Student: The target is a bacterial GIY-YIG domain-containing protein: MCYVYVLQSEKDRGLYIGFTANLRRRLAEHQQGVSISTKSRRPWRLIYYEAYLEKLDAEGREKFLKSGAGRTFLKKQLRNHFELFPLTPRDLT

The starting nanobody is: EVQLVESGGGLVQAGESLRLSCAASGSISGIVTMGWYRQPPGKQREGVAAITSLDKEYYAESVKGRFAISKANAKNTVYLQMNSLRPEDTAVYYCKVEKLIDSYWGQGTQVTVSS

A model of the two together, with the target as the first chain:
């Protein structure tokens, strides 16, 4: 299984979108600060993920979610979450 | 593995105040967010307020200026001060505690505001 996942920073309310074969281990790395790209924006919350059998399908989905269309999708899909925890005006992934 | 004990609900008149408490116990390390949700009669559950481990506070628009969230870290307890209560605030109020992945819910406490 390959995972595409979305984190929201509690520090800046912005998103991080990533891809991994091991979701639990990767999330622990983000929270513990071993990932340079996410260390300064801790703590993180997992707000969304998808699982795919094929790596290429997960990679294609990651690219989509990082796009403007993907941000629009996430705003609609997670509307109830974002009402309490607003997304930043800019995508800072 | 996190147990939540809620208290402070009850019946009040419009314009009055209540204070809800939620004490967390068990495996409490790694808590990122503590908050309150409510389910009005015949409606879906909705977010009310949350406070993060960085002490950032979030409020639903319908409660801004009336409700205040706070926490006592030494007690692992979150509070919701509810002022200027209205009949539309009538709901079961649930405490929620979130770690990186896992979420934990209290059993809920009834708040009823009569006109």
């Amino acid at each position: 299984m390959c995972y595409v996942y979305v984190l929201q920073s509690e520090k800046d309310r912005g998103l991080y979108i990533g891809f991994t074969a091991n979701l639990r281990r990767r999330l622990a790395e983000h929270q513990q600060g071993v990932s340079i790209s996410t260390k300064s924006r801790r703590p993180w919350r997992l707000i969304y993920y998808e699982a795919y059998l094929e790596k290429l399908d997960a990679e294609g989905r990651e690219k989509f979610l990082k796009s403007g269309a993907g941000r629009t999708f996430l705003k609609k899909q997670l509307r109830n979450h974002f009402e309490l925890f607003p997304l930043t005006p800019r995508d800072l992934t | 593995e996190v147990q939540l004990v809620e208290s402070g609900g009850g019946l009040v008149q419009a314009g009055e105040s209540l204070r809800l408490s939620c004490a967390a116990s068990g495996s409490i390390s790694g808590i990122v967010t503590m908050g309150w949700y409510r389910q009005p009669p015949g409606k879906q559950r909705e977010g009310v307020a949350a406070i993060t481990s960085l002490d950032k506070e979030y409020y639903a628009e319908s409660v801004k200026g009336r409700f205040a969230i706070s926490k006592a870290n030494a007690k692992n307890t979150v509070y919701l001060q509810m002022n200027s209560l209205r009949p539309e605030d009538t709901a079961v109020y649930y405490c929620k505690v979130e770690k990186l992945i896992d979420s934990y819910w209290g059993q809920g406490t009834q708040v009823t505001v009569s006109s």

Tutor: Every structure and binding effect here is predicted by computation rather than measured.

Student: Numbering each chain sequentially, do the binder mutations Val32 to Gln, Thr33 to Trp, Ser53 to Asp and Ile101 to Phe weaken the interaction?

Tutor: No, the predicted interaction tightens, and this candidate becomes the parent sequence. In CDR3, Ile101 rests on target Leu27, whereas the larger Phe reaches target Leu23, Arg24, Leu46 and Tyr49. In CDR2, Ser53 only grazes target Pro43, whereas Asp forms a salt bridge with target Arg45. In CDR1, Trp33 keeps the contact with target Phe85, and Gln32 gives up target Glu10 and Pro43. The binder shifts, parting its Glu98 from target Arg45 and its Leu54 from target Lys11. No single mutation can take the credit.

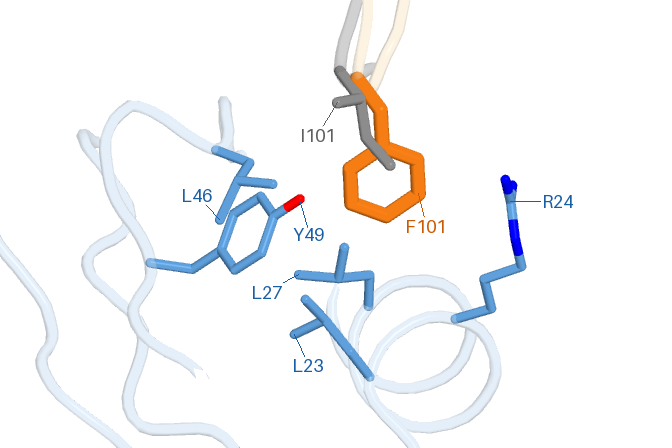
Ile101 to Phe, old side chain gray and new orange, with target Leu23, Arg24, Leu27, Leu46 and Tyr49 in blue. Here and below, any dashes link polar atoms that lie close in one sampled model; the text goes by what most predictions agree on, which may be fewer bonds.

Student: Is the Tyr59 to Pro candidate a stronger or weaker binder than the parent sequence?

Tutor: Neither, it is predicted to be about on par, so the parent stays. This CDR2 tyrosine only brushes target Leu84 and proline makes no lasting contact, so there seems little to lose.

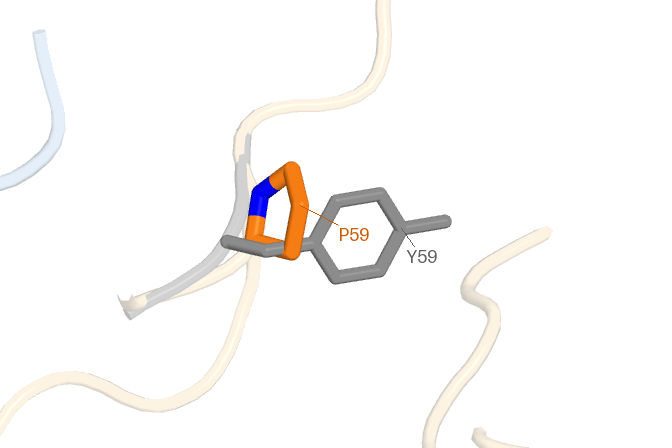
Tyr59 to Pro, with no target residue near enough to draw.

Student: Do Gln32 to Ser and Phe101 to Val push affinity up or down?

Tutor: Far down in the prediction, with no reliable binding arrangement. Gln32 only grazes target Arg45, so the likelier cause is that valine cannot cover the largely hydrophobic patch beneath Phe101.

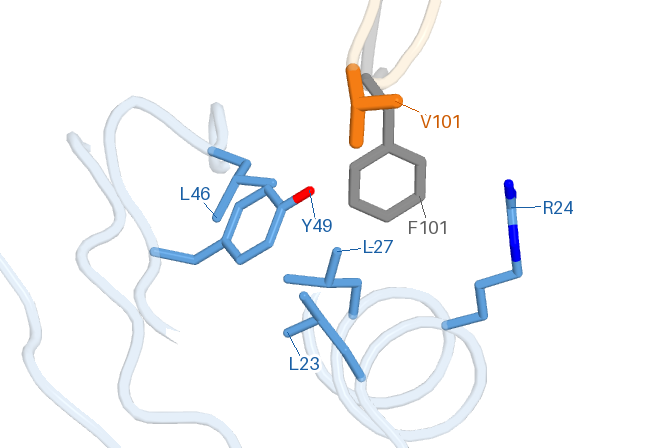
Phe101 to Val, with target Leu23, Leu46 and Tyr49.

Student: Do Tyr58 to Arg and Phe101 to Arg weaken the interaction?

Tutor: Yes, predicted binding weakens greatly, and the binder's placement becomes uncertain. Tyr58, in CDR2, hydrogen-bonds to target Arg13 and lies against target Phe85. The new arginines would bring positive charge near target Arg13 and Arg24, plausibly replacing aromatic packing with repulsion.

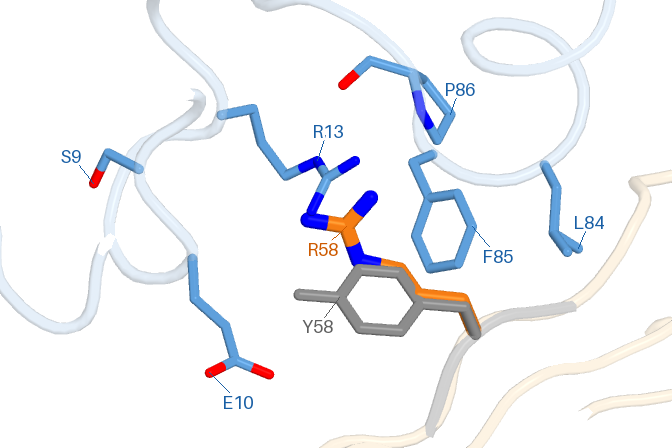
Tyr58 to Arg, with target Glu10, Arg13 and Phe85.

Student: Is the candidate with Asp53 to Ser and Phe101 to Ile stronger or weaker?

Tutor: Much weaker, as modelled, with no dependable complex. Serine lacks the charge to pair with target Arg45, and isoleucine, though hydrophobic, lacks a broad ring. Either loss could be responsible.

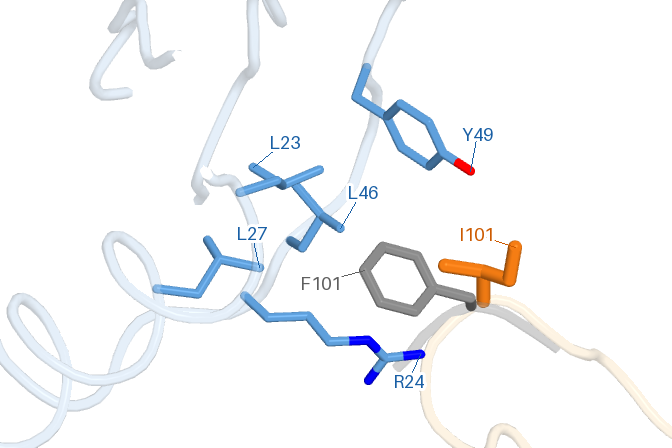
Phe101 to Ile, with target Leu23, Leu46 and Tyr49.

Student: Which way does affinity move with Trp33 to Asp, Asp53 to Trp, Tyr59 to Ile and Leu100 to Met?

Tutor: Sharply down, by prediction, and no convincing fit emerges. In the parent, Trp33 meets target Phe85, Asp53 pairs with target Arg45, and Leu100 of CDR3 covers target Leu27. With all these altered together, blame is hard to assign.

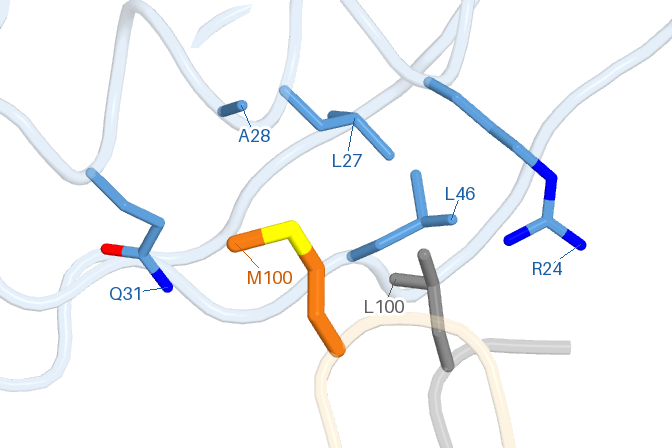
Leu100 to Met, with target Leu27, Gln31 and Leu46.

Student: Do Tyr58 to Asp and Tyr59 to Arg loosen the interaction?

Tutor: Yes, the computed interaction is far weaker, and its geometry is unclear. Since position 59 tolerates proline, I suspect the removal of Tyr58's ring from target Arg13 and Phe85, though Arg59 may contribute.

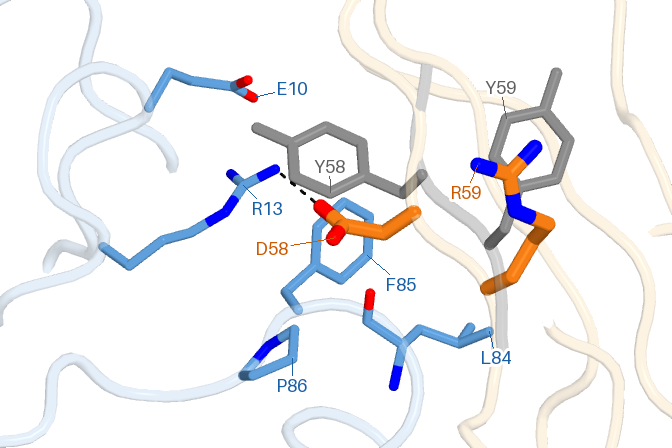
Tyr58 to Asp and Tyr59 to Arg, with target Arg13, Leu84 and Phe85.

Student: Do Asp53 to Tyr and Leu54 to Met make a stronger or weaker binder?

Tutor: A far weaker one is predicted, without a trustworthy placement. Bulky, neutral tyrosine cannot keep the salt bridge to target Arg45, which may matter more than exchanging hydrophobic side chains at position 54, against target Pro43.

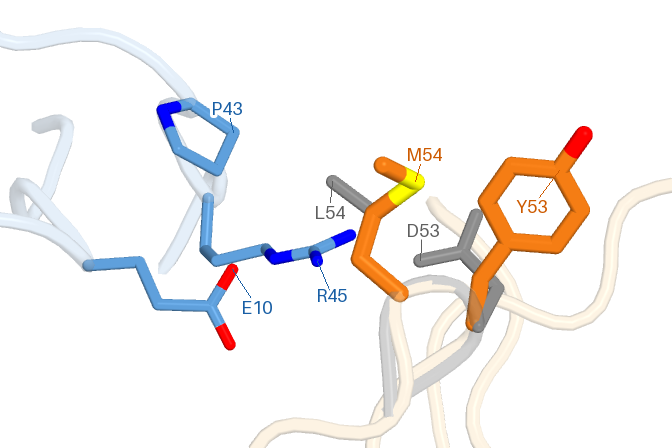
Asp53 to Tyr and Leu54 to Met, with target Pro43 and Arg45.

Student: What is your view of Glu98 to Arg: affinity up or down?

Tutor: Up, in the prediction, and this becomes the parent sequence. Glu98, in CDR3, no longer has a stable partner, and arginine merely grazes target Leu46 as the binder shifts. These contacts don't explain the gain.

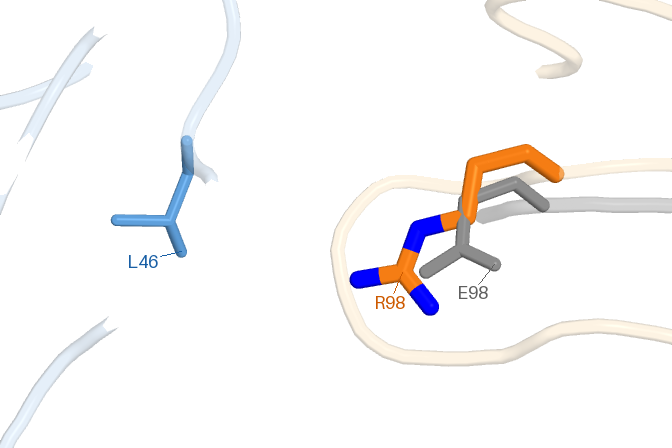
Glu98 to Arg, with target Leu46.

Student: Do Tyr58 to Leu and Tyr59 to Leu weaken the interaction?

Tutor: Yes, they weaken the modelled interaction. Leu58 keeps target Phe85 but loses target Arg13, while position 59 still skims target Leu84. Hydrophobicity alone seems insufficient at position 58.

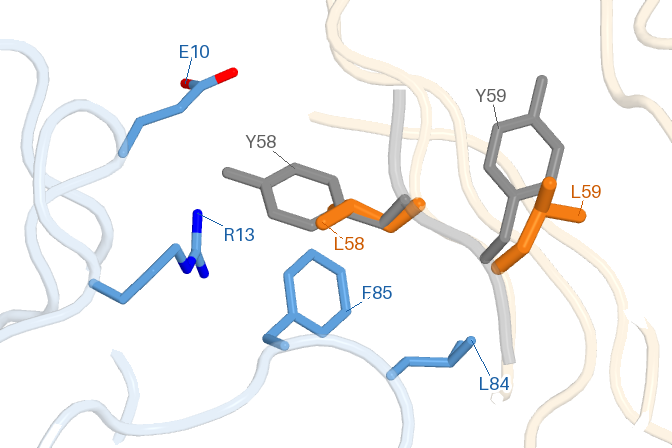
Tyr58 to Leu and Tyr59 to Leu, with target Arg13, Leu84 and Phe85.

Student: With Leu54 to Ile and Lys56 to His, is the binder stronger or weaker?

Tutor: Stronger, as computed, and both CDR2 mutations enter the parent sequence. Ile54 stays against target Pro43. His56 rests on target Glu10 as lysine does, but adds a hydrogen bond. Binder Tyr58 also gains a hydrogen bond to that glutamate, and Gln32 settles against target Arg45, though Leu100 leaves target Leu46. The richer polar network may explain the improvement.

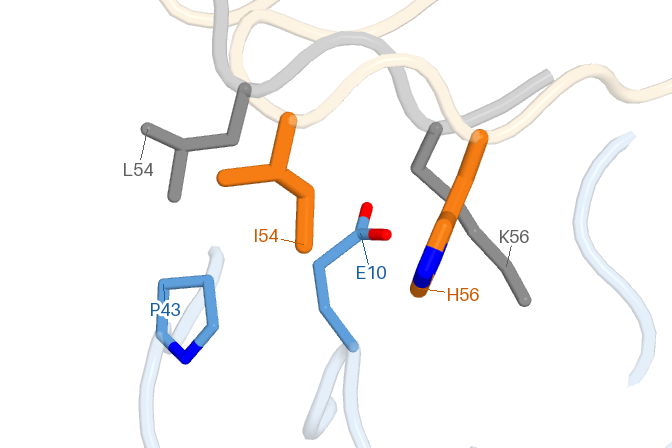
Leu54 to Ile and Lys56 to His, with target Glu10 and Pro43.

Student: Do Trp33 to Asn, His56 to Phe, Leu100 to Gly and Phe101 to Arg raise or lower affinity?

Tutor: They lower predicted affinity steeply, leaving no credible complex. Phenylalanine cannot hydrogen-bond to target Glu10, and the other mutations remove hydrophobic cover from target Phe85, Leu27 and the surrounding surface. Several losses probably add up.

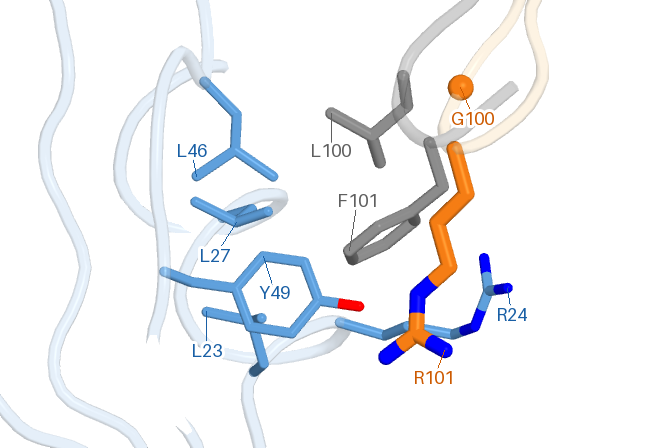
Phe101 to Arg and Leu100 to Gly, with target Arg24, Leu27 and Leu46.

Student: Do Tyr58 to Ile and Leu100 to Met weaken binding?

Tutor: Yes, the predicted loss is large. Met100 still covers target Leu27. Ile58 retains target Leu84 and Phe85 but loses the hydrogen bonds to target Glu10 and Arg13, probably the greater cost. Binder Ala50 also parts from target Phe85.

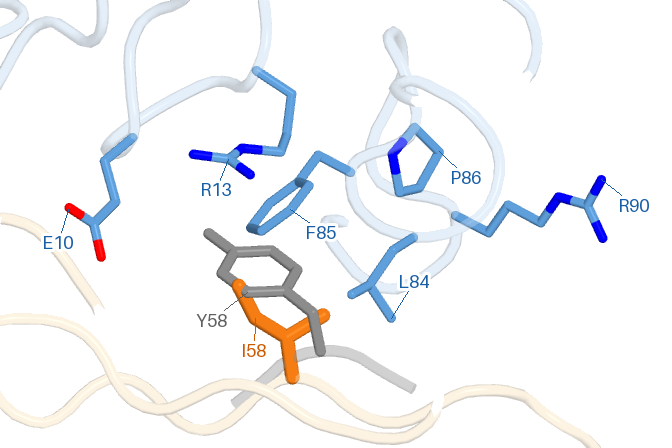
Tyr58 to Ile, with target Glu10, Arg13, Leu84 and Phe85.

Student: Is a candidate with Asp53 to Ala, Tyr58 to Phe, Tyr59 to Phe and Phe101 to Trp stronger or weaker?

Tutor: Far weaker, by prediction. Ala53 loses the salt bridge, Phe58 lacks the hydroxyl and keeps only target Phe85, and Trp101 misses target Leu46 and Tyr49. Phe59 remains peripheral. New hydrogen bonds, from Gln32 to the backbone of target Trp44 and from Thr52 to target Glu10, apparently cannot compensate.

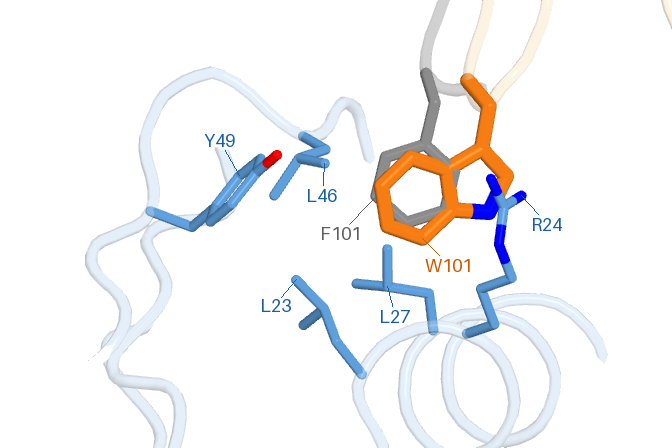
Phe101 to Trp, with target Leu23, Arg24, Leu27, Leu46 and Tyr49.

Student: Does Leu100 to Ser push affinity up or down?

Tutor: Far down, as modelled, and the binder has no well-defined position. This mutation stands alone, suggesting that target Leu27 needs a hydrophobic partner, which small, polar serine cannot supply.

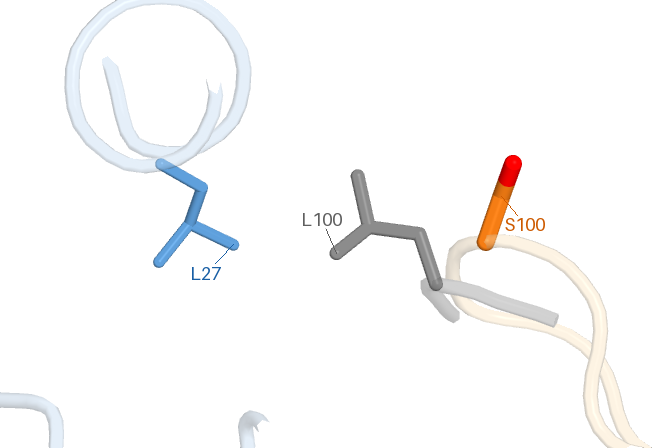
Leu100 to Ser, with target Leu27.

Student: Does Ala50 to Val weaken the interaction?

Tutor: Yes, weaker binding is expected. This CDR2 alanine sits against target Phe85. Valine also reaches target Leu84, but binder Tyr58 loses its hydrogen bond to target Glu10, perhaps nudged by the added bulk.

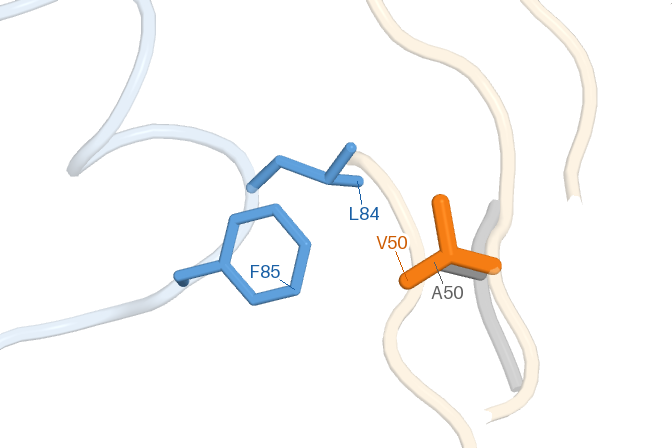
Ala50 to Val, with target Leu84 and Phe85.

Student: Do Thr52 to Arg and Asp53 to Asn give a stronger or weaker binder?

Tutor: Much weaker in the prediction, with the docking left uncertain. Thr52, in CDR2, lies against target Glu10, where arginine may be too large despite its complementary charge. Asparagine keeps aspartate's shape but lacks its charge for target Arg45.

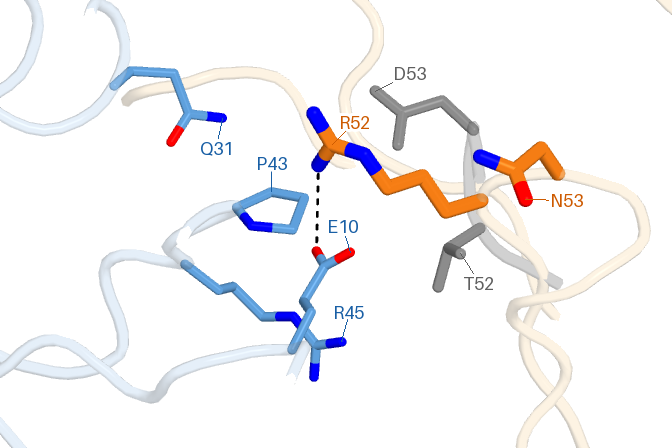
Thr52 to Arg and Asp53 to Asn, with target Glu10 and Arg45.

Student: Which candidate is best overall?

Tutor: The one carrying Gln32, Trp33, Asp53, Ile54, His56, Arg98 and Phe101. It is predicted to bind far better than the start, with a confidently modelled interface: EVQLVESGGGLVQAGESLRLSCAASGSISGIQWMGWYRQPPGKQREGVAAITDIDHEYYAESVKGRFAISKANAKNTVYLQMNSLRPEDTAVYYCKVRKLFDSYWGQGTQVTVSS

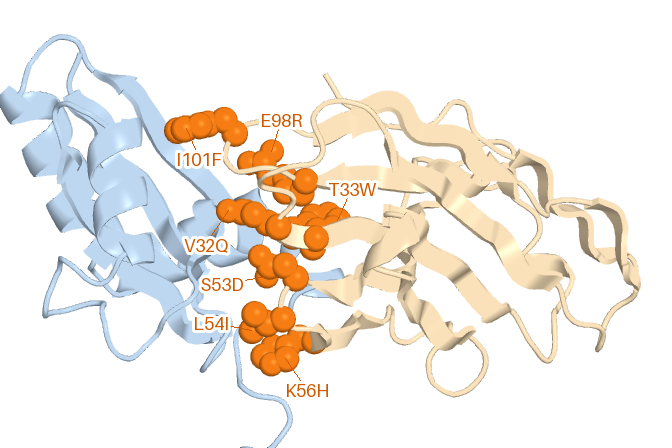
The whole final complex, target pale blue and binder pale orange, with side chains that differ from the start as orange spheres.

Student: What does this target want from a binder?

Tutor: The predictions favor hydrophobic CDR3 side chains: Leu100 on target Leu27, and Phe101 across target Leu23, Arg24, Leu27, Leu46 and Tyr49. In CDR2, they favor a negative charge at 53 for target Arg45, His56 hydrogen-bonding to target Glu10, and Tyr58, whose ring and hydroxyl link target Glu10, Arg13, Leu84 and Phe85. Binder Trp33 and a small Ala50 also meet target Phe85, and Arg98 helps for unclear reasons.

They disfavor serine at 100 and extra bulk at 50. Neutralizing Asp53 or replacing Tyr58 or Phe101 also looks costly, though that evidence comes entirely from combined mutations.